The target is a protein adenylyltransferase: MITLEDARRVIREHFDELRKLYGVKDIEIFGSYARNEQRTDSDLDLLVEFEQPVGLLTISMLQVHLSELLGVEVDVVPKNSLRKELWDEVSREAVKV

The starting antibody Fv, with its heavy (H:) and light (L:) chains each numbered sequentially, is: VH: QVQLVQSGAEVKKPGSSVKVSCKASGGTKTISVNSWVRQAPGQGLEWMGWIFEVIGSTNYAQKFQGRVIITADESSNTAYMELNSLKSEDTAVYYCAKLLIYYPDDEEDTEIDEFEIWGQGTMVTVSS VL: DIVLTQTPLSLPVSLGDQASISCRSSQSLQYKYYDADLHWYLQKPGQSPKLLIYKTSERASGVPDRFSGSGSGTDFTLKISRVEAEDLGVYFCSQLQKTLPQTFGAGTKLELK

Co-folded model of the target and the binder:
């Protein structure tokens, strides 16, 4: 089980690659990891801003790539696709990588 | 501009193996997923597996786990699907598909387009 | 695995008819934070499949606007407002989720009466 700081460090180390490959502009961590409440089977929830809109397959490839790097299941949520009713909750807890 | 050309038709005996090649010409190597799908005569499409070429990660359908090996050779722009322990029900047309994400890194592109390109198919017949 | 059920399996039409094809998933494609999408493919006789609709409703490059996709959750629909001869063939719905395997519906054959 990795910590919030472990996830931030690894993502930062690979950020230039992620930007080049997937058009990632910004990444924030939210959910249980951001609250330090993660369990062994918790997904790492990432709120991702892209330089331009992307399709589901790009999201899936980014998820697979990050899951391999981090050794945990990653859930990539495009910032512009986030359900409106969840905006306040997610925005309050999101932690910049 | 990207084209996928697959190797030719094959006739195989039960218990043998087949390795189908899928060569890409042209295009970018920015992001690529090589996917394999088969279609038995008169039947629908059945996904077999894929390789995320950037990281070399493979994912196989449960039905084919242990029998299928998907690889990619970057130097030749060729992906391969090997299916072992062939049975008569493996008789099908085998398609490769390649997803190319056109990733704009210049001023002319407005958004990322996801291209999906399929090869022509390779008929594999398994008969005694 | 997610099972996609298409109806009808065969759809006889006359040229100029409207056509409607249904795809139902065994699990909701609505995730907690956002919706996953459904794709549609057309396979013409003797050809490999070709992407027709992605993200449930977005037409792939070169696809005429007589094709439209809609739906959410478990129920998705492809419509053709005026069937033309080049539209004949087998239509497949397909889904791709996170790390789950890609799956296809069984196909709907659009054919002349």
């Amino acid at each position: 089980m990795i910590t919030l700081e472990d996830a931030r460090r690894v993502i930062r180390e690979h950020f230039d690659e992620l930007r080049k490959l997937y058009g990632v502009k910004d990444i924030e961590i939210f959910g249980s990891y951001a609250r330090n409440e993660q369990r062994t089977d918790s997904d790492l929830d990432l709120l991702v801003e892209f330089e331009q809109p992307v399709g589901l397959l790009t999201i899936s490839m980014l998820q697979v790539h990050l899951s391999e790097l981090l050794g945990v299941e990653v859930d990539v949520v495009p910032k512009n696709s986030l359900r409106k009713e969840l905006w306040d909750e997610v925005s309050r807890e999101a932690v910049k990588v | 501009q990207v084209q996928l050309v697959q190797s030719g038709a094959e006739v195989k005996k039960p218990g043998s193996s087949v390795k189908v090649s899928c060569k890409a010409s042209g295009g970018t190597k920015t992001i690529s997923v090589n996917s394999w799908v088969r279609q038995a005569p008169g039947q629908g499409l059945e996904w077999m597996g894929w390789i995320f070429e950037v990281i070399g990660s493979t994912n196989y359908a449960q039905k084919f786990q242990g029998r299928v090996i998907i690889t990619a050779d970057e130097s030749s722009n060729t992906a391969y699907m090997e299916l072992n322990s062939l049975k008569s029900e493996d008789t099908a047309v085998y398609y490769c598909a390649k997803l190319l994400i056109y990733y704009p890194d210049d001023e002319e592109d407005t958004e990322i387009d996801e291209f999906e390109i399929w090869g022509q198919g390779t008929m594999v017949t398994v008969s005694s | 695995d997610i099972v996609l059920t298409q109806t009808p399996l065969s759809l006889p039409v006359s040229l100029g008819d409207q056509a409607s094809i249904s795809c139902r998933s065994s699990q909701s494609l609505q995730y907690k934070y956002y919706d996953a999408d459904l794709h549609w493919y057309l396979q013409k006789p003797g050809q490999s499949p070709k992407l027709l609709i992605y993200k449930t409703s977005e037409r792939a490059s070169g696809v005429p606007d007589r094709f439209s996709g809609s739906g959410s959750g478990t129920d998705f629909t492809l419509k053709i407002s005026r069937v033309e001869a080049e539209d004949l063939g087998v239509y497949f719905c397909s889904q791709l989720q996170k790390t789950l395997p890609q799956t296809f519906g069984a196909g709907t054959k659009l054919e002349l009466k």

All structures and outcomes here are model predictions, and none has been checked by experiment.

The first mutant changes D to E at position L:37, in CDR-L1, where the aspartate only grazes target L56. Is there reason to worry about binding?

No, it is predicted to improve. The glutamate packs against L56 and hydrogen-bonds to its backbone, probably because one extra methylene brings the same acidic group within reach. Elsewhere, L:K98 gains contacts with target I59 and Q63. This mutant becomes the parent, the design on which further substitutions are made.

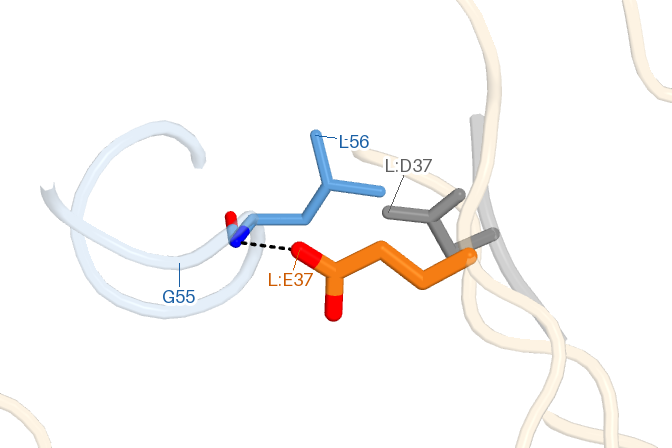
D to E at position L:37 beside target G55 and L56, with the old side chain gray, the new one orange and target residues blue. Throughout, dashed lines are the polar contacts of just the one model drawn; the text goes by what most predictions agree on, which may be fewer bonds.

L:Y33, also in CDR-L1, packs against target F30, V77, L82 and L86 and forms a backbone-to-backbone hydrogen bond with R83. How would you characterise binding after a change of Y to V at position L:33?

Predicted binding is impaired. Valine touches only V77 and S81, and L:Y31 and L:K32 also lose their backbone bonds to R83. Although hydrophobic, valine seems too small to span this nonpolar patch. The parent keeps its tyrosine.

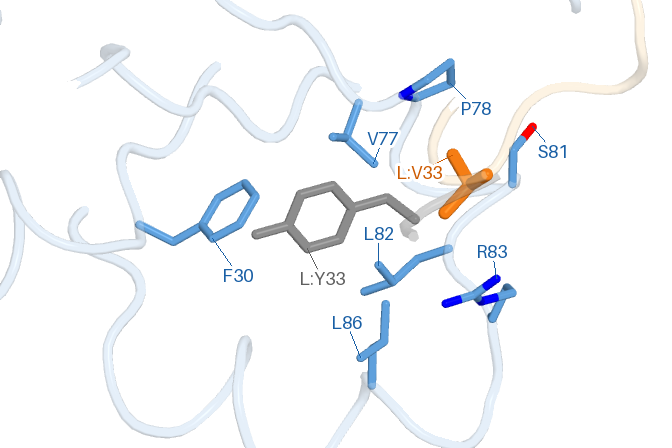
Y to V at position L:33, with target F30, V77, L82, R83 and L86 among the residues drawn.

Should Y to N at position L:33, which puts a small amide in place of that same packed ring, be avoided?

Yes, predicted binding drops. Asparagine hydrogen-bonds to the backbone of target S81 and touches R83, but abandons the hydrophobic patch, and the neighbouring bonds to R83 disappear again. Both replacements suggest that a large ring anchors this loop. The parent is unchanged.

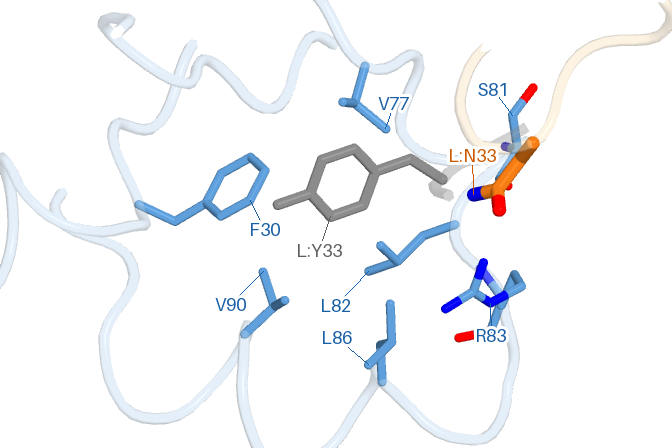
Y to N at position L:33, shown with target residues including V77, S81, L82, R83 and L86.

In CDR-H1, H:I31 packs against target L21 and M61. Might I to N at position H:31 wreck binding?

No, the model expects it to enhance binding. Asparagine keeps the M61 contact and hydrogen-bonds to the backbone of L21, while L:K55 bonds to the backbone of target V54. Even among hydrophobic side chains, an available backbone group can apparently reward a polar partner. This mutant is the new parent.

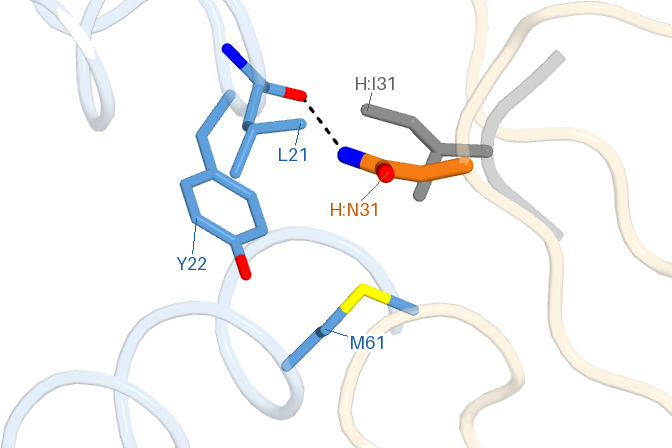
I to N at position H:31, beside target L21, Y22 and M61.

L:L96, in CDR-L3, rests on target L57. What does L to N at position L:96 do to binding?

It severely impairs predicted binding. Asparagine leaves L57 and merely brushes L56. H:W50 also loses L57, and L:K98 loses its I59 packing and its hydrogen bond to Q63, though its backbone now bonds there. The likely problem is an amide with no bonding partner in a hydrophobic cluster. Leucine stays.

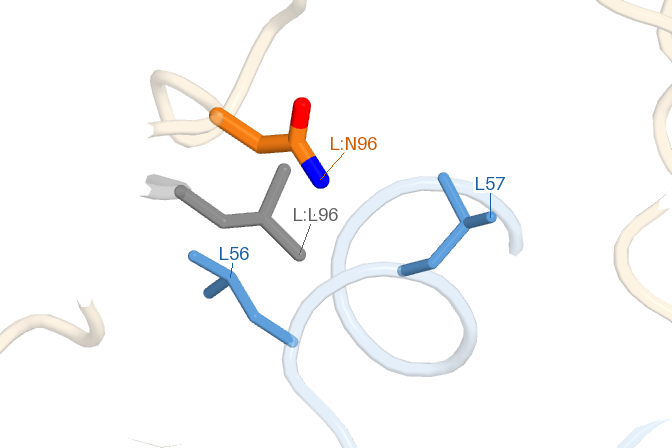
L to N at position L:96, beside target L56 and L57.

H:F52, in CDR-H2, lies against S60, M61 and V64 on a target helix. Is F to L at position H:52 one to avoid?

Yes, computed binding falls. Leucine retains only M61, while H:W50 loses target L57 and H:I55 loses V64. A smaller, branched side chain probably cannot cover the helix as a flat ring does. The substitution is dropped.

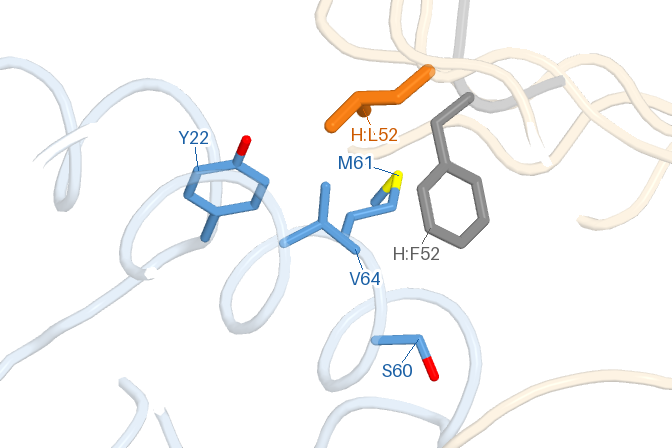
F to L at position H:52, with target Y22, S60, M61 and V64.

H:E114, in CDR-H3, touches target G55 and hydrogen-bonds to T58. Should we be concerned about E to D at position H:114?

Yes, binding is predicted to worsen. Aspartate makes no lasting contact with the target. The charge is the same, so the shorter reach is the likely cause, mirroring position L:37. The parent retains glutamate.

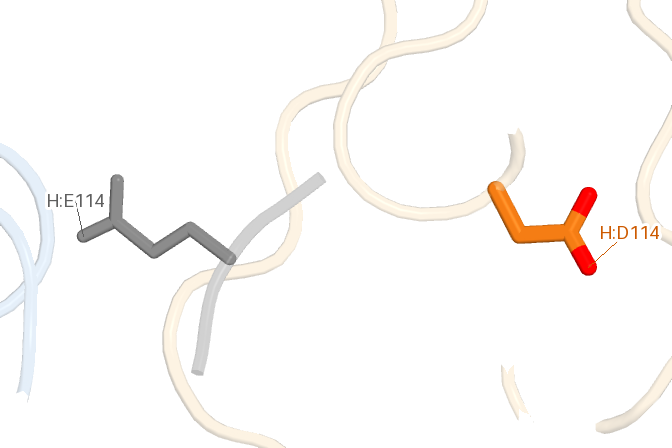
E to D at position H:114, with the old binder laid onto the new pose and no target residue close enough to draw.

Back in CDR-L1, L:Y34 packs against target L56 and bonds through its backbone to R83. How is binding affected by Y to G at position L:34?

It is impaired in the model. Glycine only skims S81 and R83, and neighbouring L:D35 loses its salt bridge to R83. Removing the ring uncovers L56, and glycine's flexibility may also loosen the loop. Tyrosine remains.

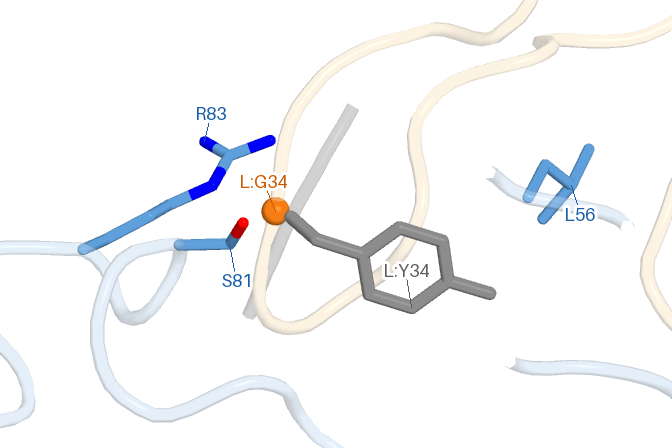
Y to G at position L:34, with target L56, S81 and R83.

H:N31 now bonds to the backbone of target L21 and touches M61. Should N to L at position H:31 be ruled out?

Yes, predicted binding declines. Leucine packs against L21, Y22 and M61 but cannot make the side-chain hydrogen bond, and L:Y34 loses its contacts with target L56 and R83. Since asparagine outperforms both isoleucine and leucine, the bond seems worth more here than added nonpolar contact. The parent stands.

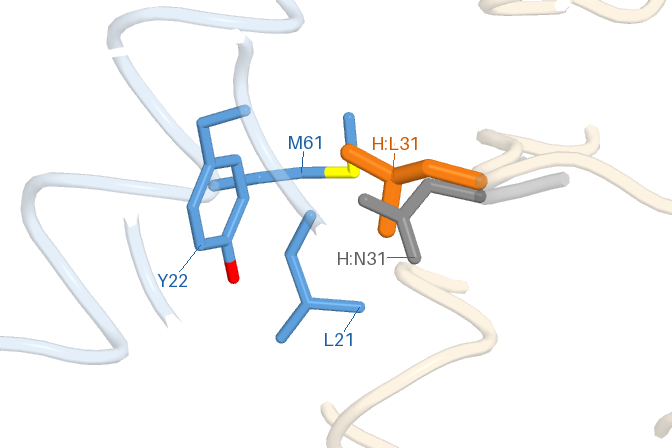
N to L at position H:31, next to target L21, Y22 and M61.

The next mutant changes F to Y at position H:52, adding a hydroxyl to the ring that lies on target S60, M61 and V64. Could this spoil binding?

No, predicted binding improves greatly. Tyrosine keeps M61 and trades S60 and V64 for packing and a hydrogen bond with target Y22. H:I101 gains Y22 and L57, and H:W50 gains M61. Keeping the ring that leucine lacked while adding a polar anchor seems to tighten the whole cluster. That apparently outweighs the lost hydrogen bonds from H:E114 to T58, L:Y34 to R83 and L:K55 to V54. This mutant becomes the parent.

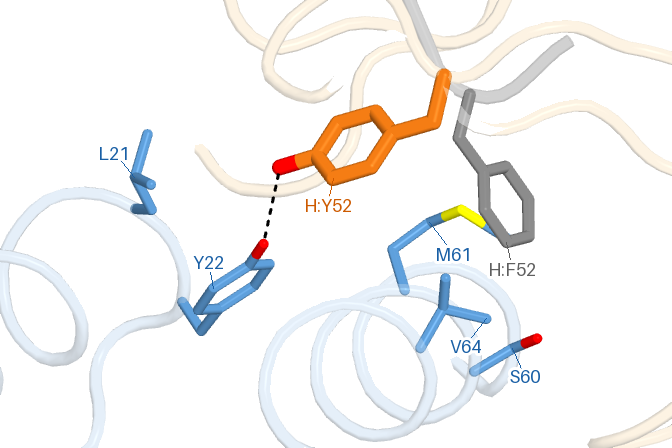
F to Y at position H:52, among target L21, Y22, S60, M61 and V64.

H:I112, in CDR-H3, has no persistent contact with the target. How would you describe binding after I to D at position H:112?

It is computed to be about unchanged. Aspartate finds no partner either, which probably explains why such a different chemistry matters so little. The substitution is not carried forward.

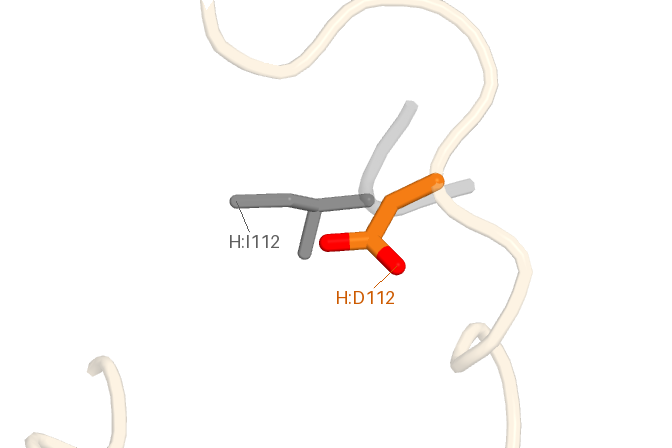
I to D at position H:112, with no target residue near enough to draw.

In the current parent, L:Y34 still packs against target L56 but no longer bonds to R83. Should Y to G at position L:34 be avoided in this setting?

Yes, predicted binding drops sharply. Glycine scarcely reaches target S81, L:Y31 loses its backbone bond to R83, and H:Y102 loses Q52 and V54. With no R83 bond of its own to lose this time, the tyrosine seems to matter for covering L56 and shaping the loop. It is kept.

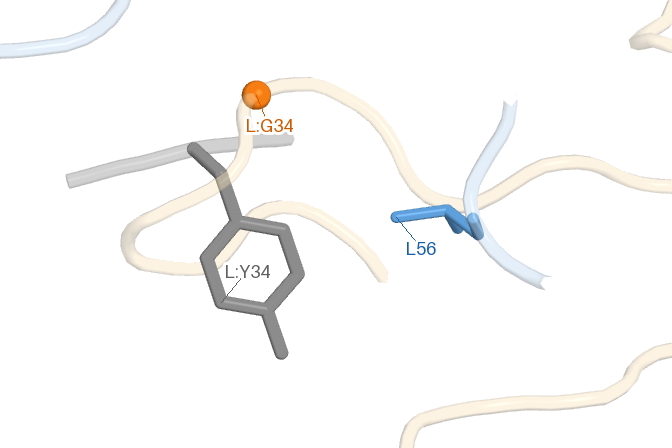
Y to G at position L:34 in the current parent, beside target L56.

H:I101, in CDR-H3, packs against target Y22, L57, T58 and M61, and its backbone bonds to T58. Is I to V at position H:101 a cause for concern?

Yes, binding is predicted to become much worse. Valine makes only glancing contact with T58 and M61, the binder shifts its pose, and H:Y102 loses target L21 and Y22. Only one carbon is removed, which suggests that isoleucine fits this spot snugly and helps seat the antibody. The parent keeps it.

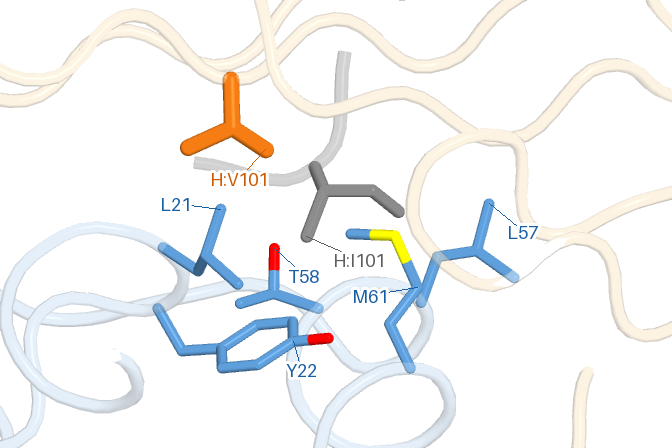
I to V at position H:101, with target L21, Y22, L57, T58 and M61.

L:T56, in CDR-L2, does not consistently touch the target. What is the binding outcome of T to I at position L:56?

Predicted binding is essentially unchanged. Isoleucine also stays clear of the target, so its added hydrophobic surface presumably has nothing to pack against. H:Y102 loses target V54 at no evident cost. The parent stays as it is.

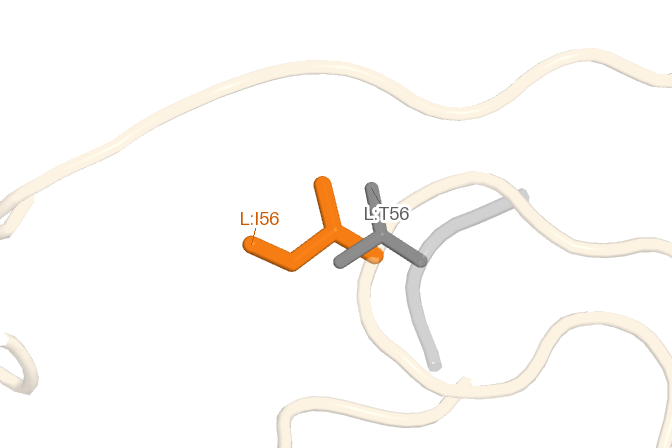
T to I at position L:56, where no target residue is close enough to show.

H:Y102, in CDR-H3, spreads over target L21, Y22, G23, Q52 and V54. Should Y to W at position H:102 be avoided?

Not necessarily, as the model finds it roughly neutral. Tryptophan keeps L21, Y22 and G23 and exchanges Q52 and V54 for K20. This surface seems to accept either aromatic ring, with gains and losses balancing. Tyrosine is retained.

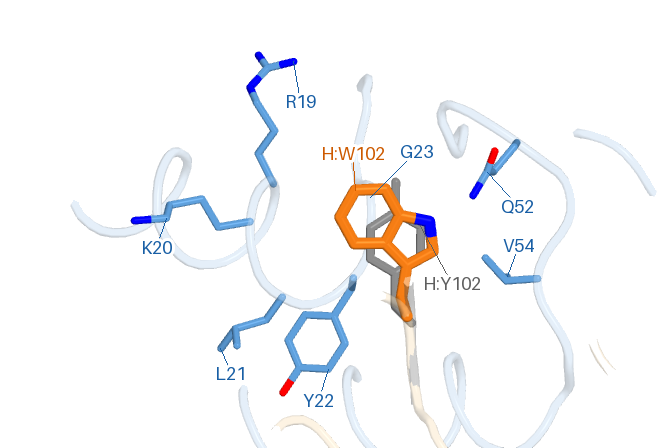
Y to W at position H:102, with target K20, L21, Y22, G23, Q52 and V54 among the residues drawn.

H:D105, also in CDR-H3, bonds through its backbone to target Q52. Might D to N at position H:105 damage binding?

No, it seems to leave predicted binding about the same. Asparagine also hydrogen-bonds to Q52, so one polar link replaces another and the charge appears unimportant. The substitution is not adopted.

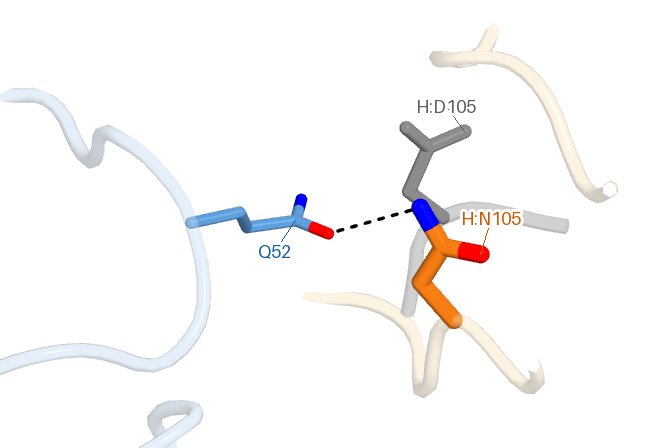
D to N at position H:105, beside target Q52.

The best design overall carries D to E at position L:37, I to N at position H:31 and F to Y at position H:52. Its interface is modelled with confidence, and it is predicted to bind far better than the starting antibody.

Its sequences are: VH: QVQLVQSGAEVKKPGSSVKVSCKASGGTKTNSVNSWVRQAPGQGLEWMGWIYEVIGSTNYAQKFQGRVIITADESSNTAYMELNSLKSEDTAVYYCAKLLIYYPDDEEDTEIDEFEIWGQGTMVTVSS VL: DIVLTQTPLSLPVSLGDQASISCRSSQSLQYKYYDAELHWYLQKPGQSPKLLIYKTSERASGVPDRFSGSGSGTDFTLKISRVEAEDLGVYFCSQLQKTLPQTFGAGTKLELK

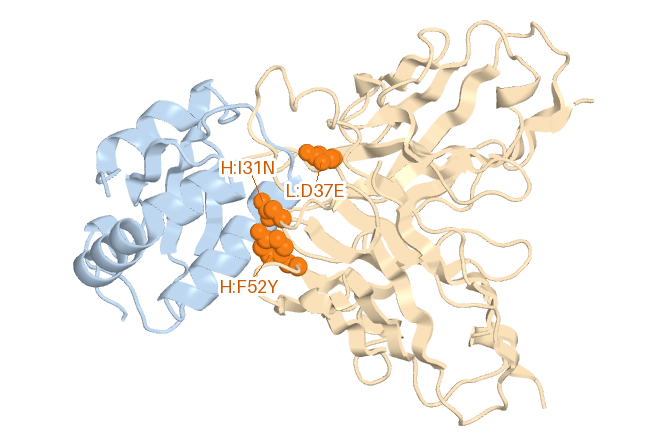
The whole final complex, with the target pale blue, the binder pale orange and the side chains that differ from the start as orange spheres.

The predictions favor close hydrophobic packing on the target helix bearing L56, L57 and M61, with isoleucine at H:101, leucine at L:96, tyrosine at L:34 and support from H:W50. They also favor a large ring at L:33, against target V77, L82 and L86. Around this packing, they reward polar groups that reach a specific partner: asparagine at H:31 for the L21 backbone, tyrosine at H:52 for Y22, and glutamate at L:37 for the L56 backbone. Glutamate is also preferred to aspartate at H:114, although its bond to T58 is absent from the final model.

The predictions argue against shrinking the packed side chains, putting an amide at L:96 or L:33, or giving up the hydrogen bond at H:31 for a hydrophobic residue. H:102, H:105, H:112 and L:56 tolerate the substitutions tried, but show no predicted gain.